The target is a ubiquitin-like domain-containing protein from Didymodactylos carnosus, or possibly one domain of it. The site combines beta strands, their neighbouring loops and the tail of the chain.

Target sequence: MALVDTAVYFDYSIKMIQLRPSDKLFDIENTLKNDLEVDMNVHHIQFFDNRVGKYVNLDENYFNGANELLLWSKNAIIELQVVSQQEQQQQQQGIDIIF

The binder is a 126-residue nanobody, which starts as: QVQLVESGGGLVQPGGSLRLSCAASGSTGIVVYNGWYRQAPGKQRELVAHITNPGRINYADSVKGRFTISRDNAKNTVYLQMNSLKPEDTAVYYCNEISWSGGDEYFRIGDPSTSWGQGTQVTVSS

A model of the two together, with the target as the first chain:
């Protein structure tokens, strides 16, 4: 099974990682915690869903594996961003977030 | 490899407009970031605006509402429309591109080792 190329935007950085097609939210969170030292208690993962043309919050009910995120992605690459709860509130107010 | 060429700079009066272009050639892989930066004499290079793949846009506070970044994927060109120009916008403007060709890679935004253009001068003066 082919690994899934993924760009993660966080903390003024872009990290390219590979996910397994079966990875669920928990698996993705563990990867970000281990590879980028993301504190999942104060951060949330957003996914660029090409079907709606914007970043959406990921929760466990949104998808059943990274292979679905890939199908909904542009250019065969999953694009994720990591935002704090404060940044998420700023998004709802239309304030830009610098990743 | 990747070559970035800025154009569109010049001398303009306060309140005027300019449109900068950054044409890319030799890009391989997937473009994940384009940015416009500027550097005034005696100052550090600073972010003006950037756009990612898939199109998330961000602006420095000093230019919000006056500048607009956009990208034409068919032409591999990124633009910066600058309106309501002020003397403090005087600087050399540089474009930046980050592209990914596979593998496990890490890119810091603004890193000098990524691809940069030669710069174009913008001067806002009476």
């Amino acid at each position: 099974m082919a690994l899934v190329d993924t760009a993660v935007y966080f903390d003024y950085s872009i990290k390219m990682i590979q996910l397994r097609p079966s990875d669920k939210l928990f698996d993705i969170e563990n990867t970000l915690k281990n590879d980028l030292e993301v504190d999942m208690n104060v951060h949330h993962i957003q996914f660029f869903d090409n079907r709606v043309g914007k970043y959406v919050n990921l929760d466990e009910n949104y998808f059943n594996g990274a292979n679905e995120l890939l199908l909904w992605s542009k250019n065969a690459i999953i694009e994720l961003q990591v935002v704090s709860q404060q940044e998420q509130q700023q998004q709802q107010q239309g304030i830009d977030i610098i990743f | 490899q990747v070559q970035l060429v800025e154009s569109g700079g010049g001398l303009v009066q306060p309140g005027g407009s300019l449109r900068l272009s950054c044409a890319a050639s030799g890009s391989t892989g997937i473009v994940v970031y384009n940015g416009w930066y500027r550097q005034a004499p005696g100052k550090q290079r600073e972010l003006v605006a950037h756009i990612t793949n898939p199109g998330r846009i961000n602006y420095a506070d000093s230019v919000k509402g006056r500048f607009t970044i956009s990208r034409d994927n068919a032409k591999n060109t990124v633009y910066l429309q600058m309106n309501s120009l002020k003397p403090e916008d005087t600087a050399v403007y540089y474009c930046n591109e980050i592209s990914w060709s596979g593998g496990d890679e890490y890119f810091r935004i603004g890193d000098p080792s990524t691809s940069w253009g030669q710069g174009t001068q913008v001067t806002v003066s009476s």

Every structure here is a model, and every verdict on binding is a prediction drawn from it, not a measurement. Numbering runs sequentially along each chain, without an antibody scheme. Each mutant is made from the best nanobody so far, called the reference, and replacements are always in the binder.

## Mutant 1

Do Y33W, N53Y and R108I send predicted binding up, down or nowhere? Up, and this mutant becomes the reference.

In CDR2, Y53 keeps the backbone hydrogen bond to target Y9 and adds packing against target I77. In CDR1, W33 touches target I14 and F99, as tyrosine does, while CDR3's I108 gives up a hydrogen bond to target D11. Covering the nonpolar I77 plausibly helps, though the three replacements share the credit.

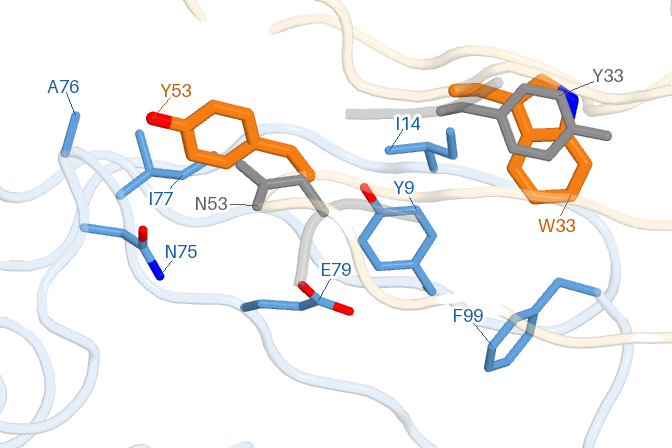
N53Y and Y33W near target Y9, I14, I77 and F99, with old side chains gray, new ones orange and target residues blue. Each close-up shows one of several predicted models, with close polar atoms joined by dashes; the text follows the consensus of the predictions, so the two can differ.

## Mutant 2

Is it true that D104E with Y106E weakens binding? No, the model has it binding more strongly, and both are carried forward.

Binder position 104 loses its salt bridge to target K15, while E106 lies against target S13 and K15, and binder W100 gains contact with target I77. An acid may be better placed beside that lysine at position 106.

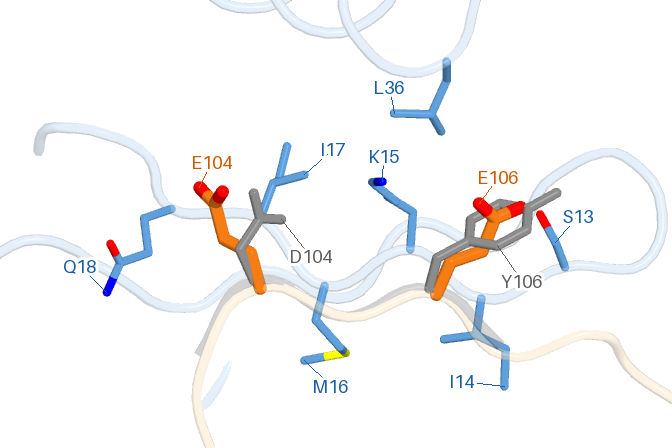
Y106E and D104E beside target S13 through Q18.

## Mutant 3

Would you expect R56F with I109P to bind less well than the reference? Yes, much weaker binding is expected.

Binder I109 pairs its backbone with target Y12 and nestles against target Y12, S13, I14 and F99. Proline, which has no amide hydrogen, loses the pairing and some packing. Binder F56 keeps target Y55 but drops arginine's hydrogen bond to target N50. Either loss could matter.

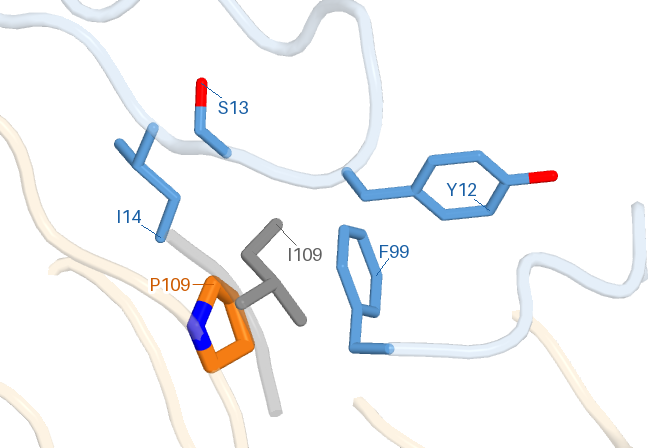
I109P among target Y12, S13, I14 and F99.

## Mutant 4

Up, down or flat: where do T52W, Y53W and E105D take predicted binding? Far down.

Binder T52's hydrogen bond to target E79 disappears, and W53 loses tyrosine's hold on target Y9, A76 and I77. Binder D105 still pairs with target M16, so suspicion falls on the two bulky neighbouring tryptophans.

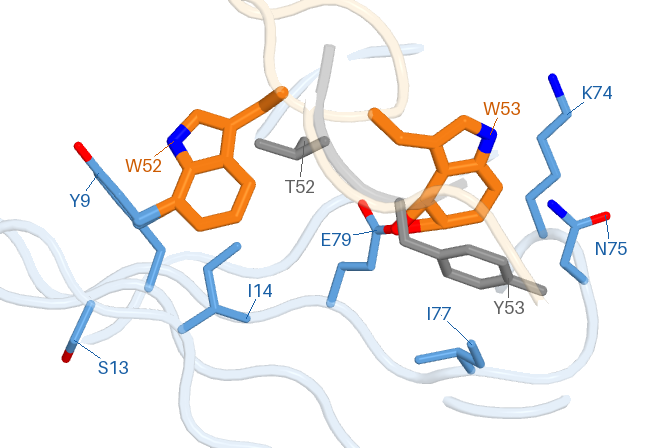
T52W and Y53W near target Y9, I77 and E79.

## Mutant 5

A colleague thinks H50Y with W100K binds more poorly; does the prediction agree? Yes, by a wide margin.

In the reference, H50 touches target I98 and F99 and hydrogen-bonds to the latter's backbone, while W100 covers target D5, M16 and I77. Lysine seems ill suited to that largely nonpolar patch, but the mutant cannot be placed reliably, so its contacts are unknown.

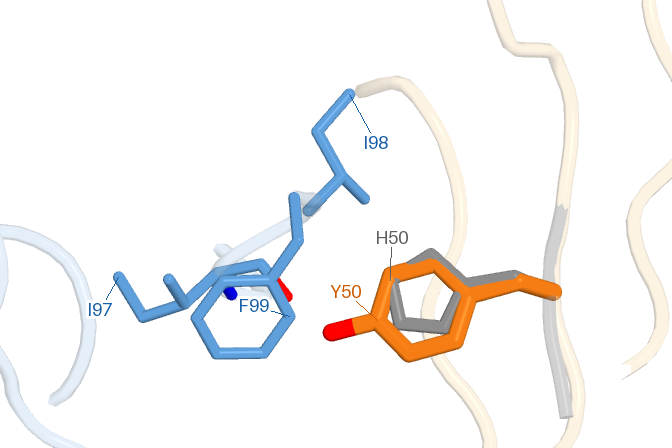
H50Y, laid onto the reference pose, beside target I97, I98 and F99.

## Mutant 6

Should we anticipate weaker binding from E106D with I109R? Yes, far weaker binding is predicted.

No trustworthy arrangement emerges. Judging from the reference, aspartate shortens the reach toward target S13 and K15, and arginine brings charge to a greasy spot beside target I14 and F99.

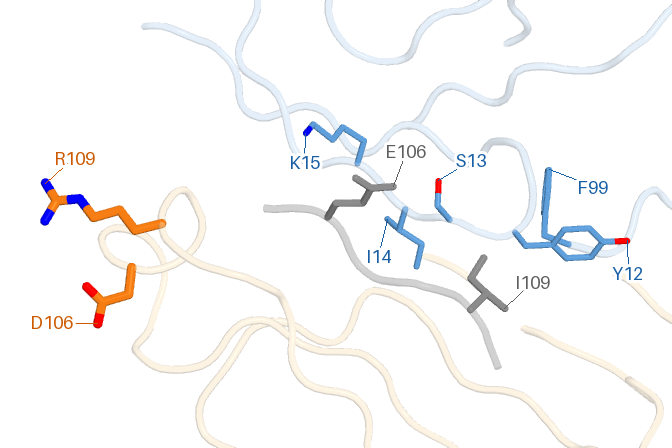
I109R and E106D, overlaid on the reference pose, with target Y12 through K15 and F99.

## Mutant 7

Does computed binding rise, fall or hold with P54L and E105Q? It rises, making this the new reference.

Binder L54 keeps proline's contacts with target N75 and E79, and the backbones of binder residues 53 and 54 now hydrogen-bond to E79, although the bond from 53 to target Y9 goes. Removing proline frees an amide hydrogen, which may contribute. Binder Q105 pairs with target M16 as before.

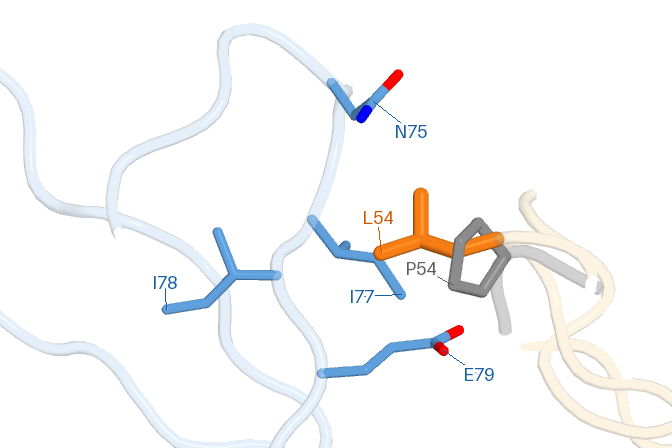
P54L beside target N75, I77 and E79.

## Mutant 8

Is it fair to suspect that V32I, W100F and E106R weaken binding? Yes, the predicted loss is large.

The nanobody shifts on the target. Binder E106 forms a salt bridge with target K15 in the reference, whereas R106 only brushes target F99. Binder I32 moves onto target M16 and I77, which F100 leaves. Repulsion from the lysine is one possible cause.

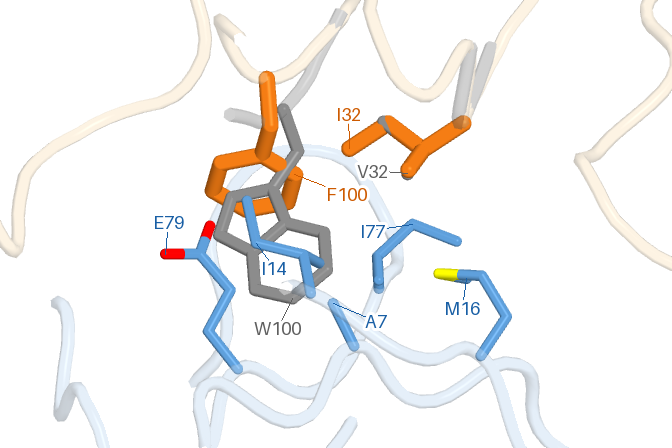
W100F and V32I near target A7, I14, M16 and I77, with the old binder laid onto the new pose.

## Mutant 9

Would one expect T52I with Q105E to bind less well? Yes, weaker binding is expected.

Isoleucine still rests on target Y9 but lacks threonine's hydroxyl for bonding to target E79. Binder E105 retains its backbone pairing with target M16, yet it undoes part of the previous gain's pair of replacements and may share the blame.

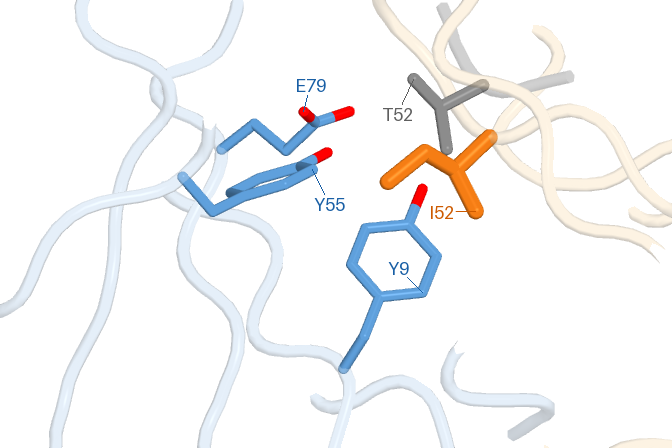
T52I with target Y9, Y55 and E79.

## Mutant 10

Which way, if any, do Q105P and I109G move predicted binding? Sharply down.

The model finds no dependable placement. In the reference, these positions pair with target M16 and Y12 at opposite ends of a short strand. Proline could disrupt one end, while glycine removes the hydrophobic side chain at the other.

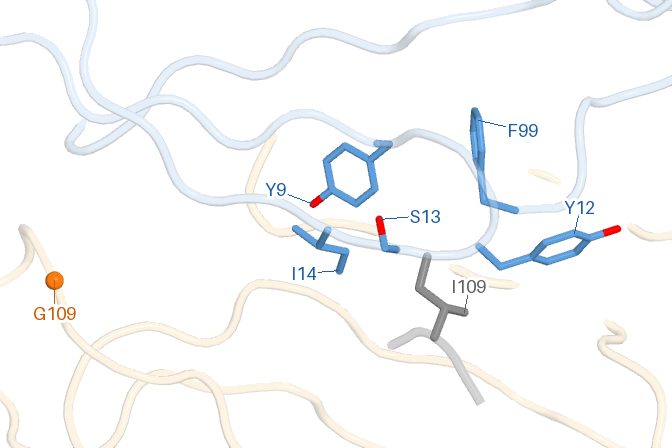
I109G, superimposed on the reference pose, near target Y12, I14 and F99.

## Mutant 11

Suppose a colleague expects poorer binding from N58K with E106Q; does the model concur? It does, predicting weaker binding.

Binder K58 gains contact with target F99 and a hydrogen bond to the backbone of target I97. Neutral Q106, however, loses the salt bridge to target K15 and the contact with S13, which may outweigh those gains.

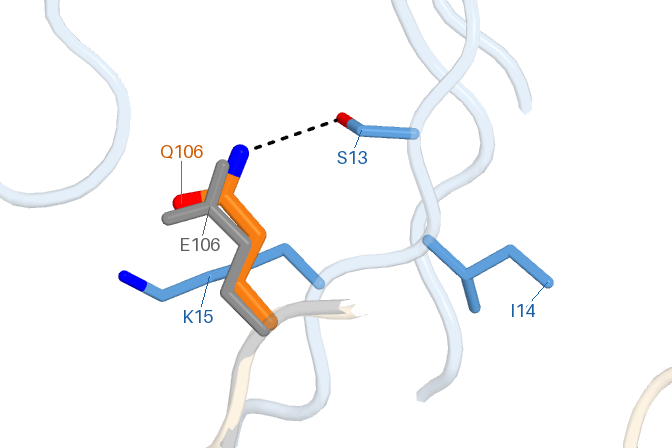
E106Q beside target S13, I14 and K15.

## Mutant 12

Is weaker binding to be anticipated with T52H, R56I and F107R? Yes, the prediction is much weaker.

The mutant has no reliable pose to inspect. It alters the threonine that bonds to target E79, the arginine spanning target F48, N50 and Y55, and the phenylalanine on target I14 and M16. Any of these could be costly.

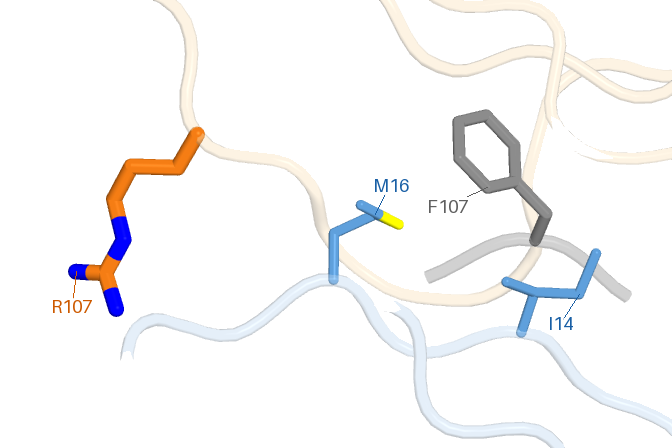
F107R, laid onto the reference pose, over target I14 and M16.

## Mutant 13

Up, down or flat for L54I with E106P? Down, by prediction.

Binder I54 still touches target N75 and E79 but loses its backbone bond to E79, perhaps because it branches close to the main chain. Proline removes the salt bridge to target K15, and neighbouring binder Q105 stops pairing with target M16.

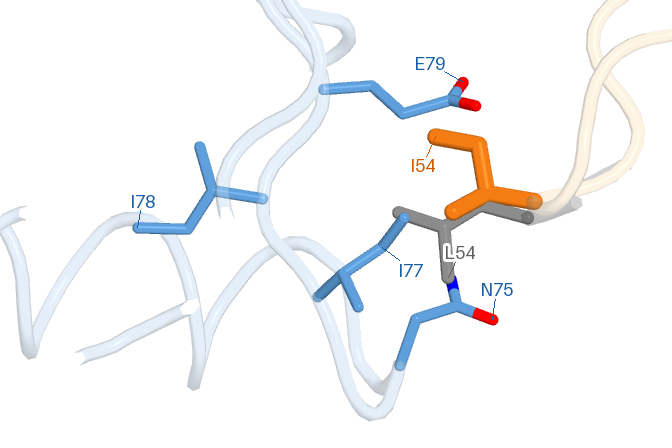
L54I near target N75, I77 and E79.

## Mutant 14

Is it true that I57L, F107L and I108V make a poorer binder? No, predicted binding is comparable, and the reference stays.

Binder positions 57 and 108 only graze the target, before and after. L107 loses the ring's packing on target I14 and M16 but keeps the backbone pairing with I14, suggesting that the pairing matters more than the ring.

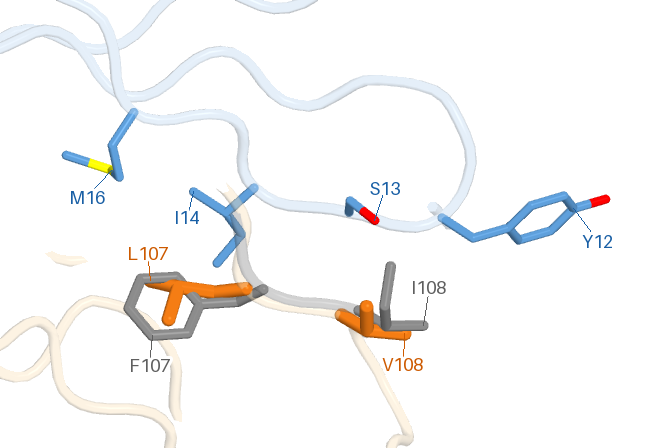
F107L and I108V beside target Y12, S13, I14 and M16.

## Mutant 15

Would you anticipate a loss from Y53A with I109G? Yes, a large one is predicted.

Alanine gives up packing on target A76 and I77, and glycine makes no lasting contact. The pose shifts, with binder G110 pairing to target M16 in place of binder Q105. Isoleucine may therefore help hold CDR3 in register.

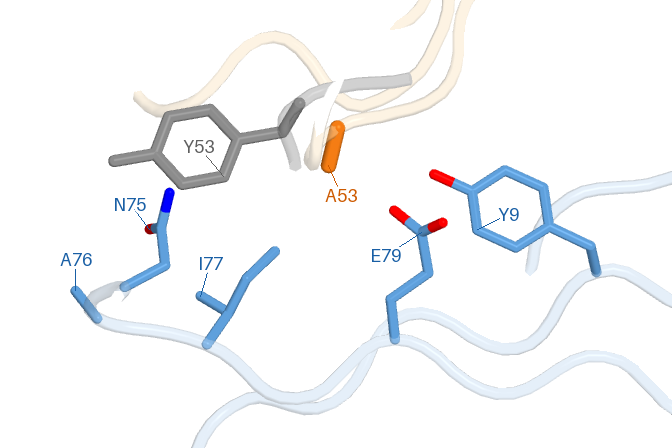
Y53A near target Y9, A76, I77 and E79.

## Mutant 16

Does modelled binding climb, drop or stay level with L54G and I109Y? It drops steeply.

Binder Y109 keeps isoleucine's contacts and adds a hydrogen bond to target F99, so its own contacts do not explain the fall. Binder G54 loses packing on target N75 and E79, and binder V32 leaves target I14. A looser CDR2 or crowding by tyrosine could be responsible.

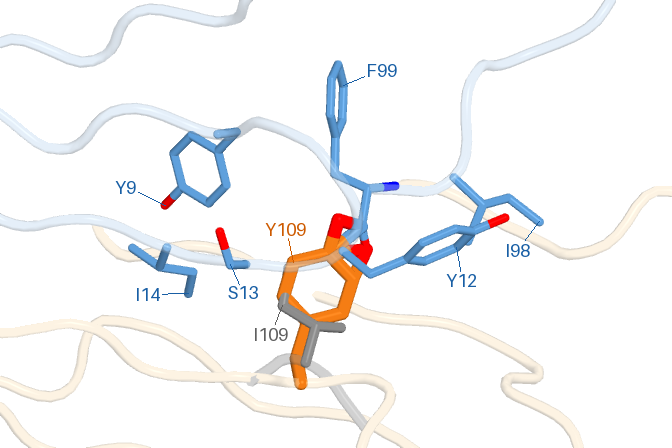
I109Y among target Y12, I14, I98 and F99.

## Mutant 17

A colleague suspects that I108F with I109R binds more poorly; would you agree? The prediction does, and the drop is large.

Binder F108 gains contact with target S13. R109 preserves the backbone pairing with target Y12 but no longer packs against target S13, I14 or F99, suggesting that pairing alone is insufficient here.

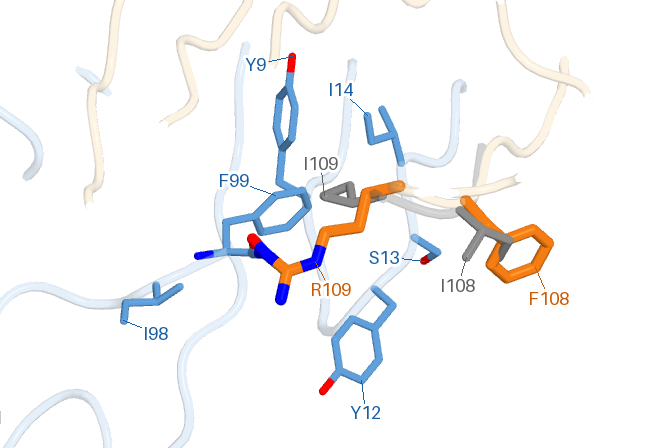
I109R and I108F near target Y12, S13, I14 and F99.

## What the target asks of a binder

The best design overall is mutant 7, predicted to bind far better than the start. It carries Y33W, N53Y, P54L, D104E, E105Q, Y106E and R108I.

Its sequence is: QVQLVESGGGLVQPGGSLRLSCAASGSTGIVVWNGWYRQAPGKQRELVAHITYLGRINYADSVKGRFTISRDNAKNTVYLQMNSLKPEDTAVYYCNEISWSGGEQEFIIGDPSTSWGQGTQVTVSS

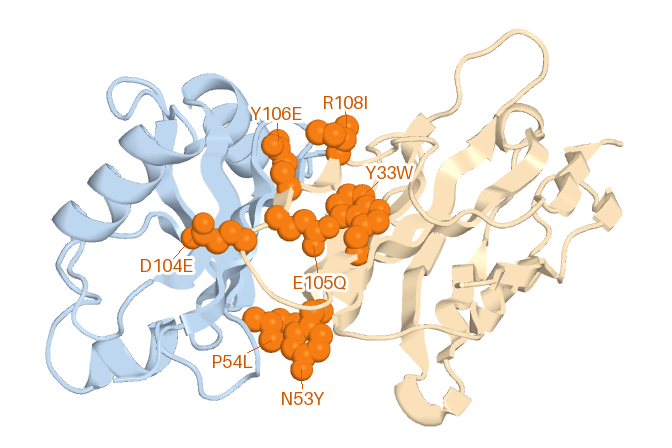
The whole final complex, with the target pale blue, the binder pale orange and side chains that differ from the start as orange spheres.

Since every mutant combines replacements, the preferences of single positions are inferences. The predictions favor a CDR3 that runs along the target's strand, with binder positions 105, 107 and 109 pairing backbone to backbone with target M16, I14 and Y12. They favor glutamate at 106, facing target K15, and isoleucine at 109, against target I14 and F99. Binder W100 covers target M16 and I77, while V32 and W33 add nonpolar cover on target I14. Leucine at 107 and valine at 108 appear tolerated.

In CDR2, the predictions favor a small hydroxyl-bearing threonine at 52 for target E79, tyrosine at 53 over target A76 and I77, and leucine at 54, which offers E79 both packing and a backbone hydrogen bond. Arginine at 56 reaches target F48, N50 and Y55.

They argue against proline in the paired stretch of CDR3, positive charge at binder positions 100, 106, 107 or 109, larger side chains at 52, and trimming 53, 54 or 109 to a minimal residue.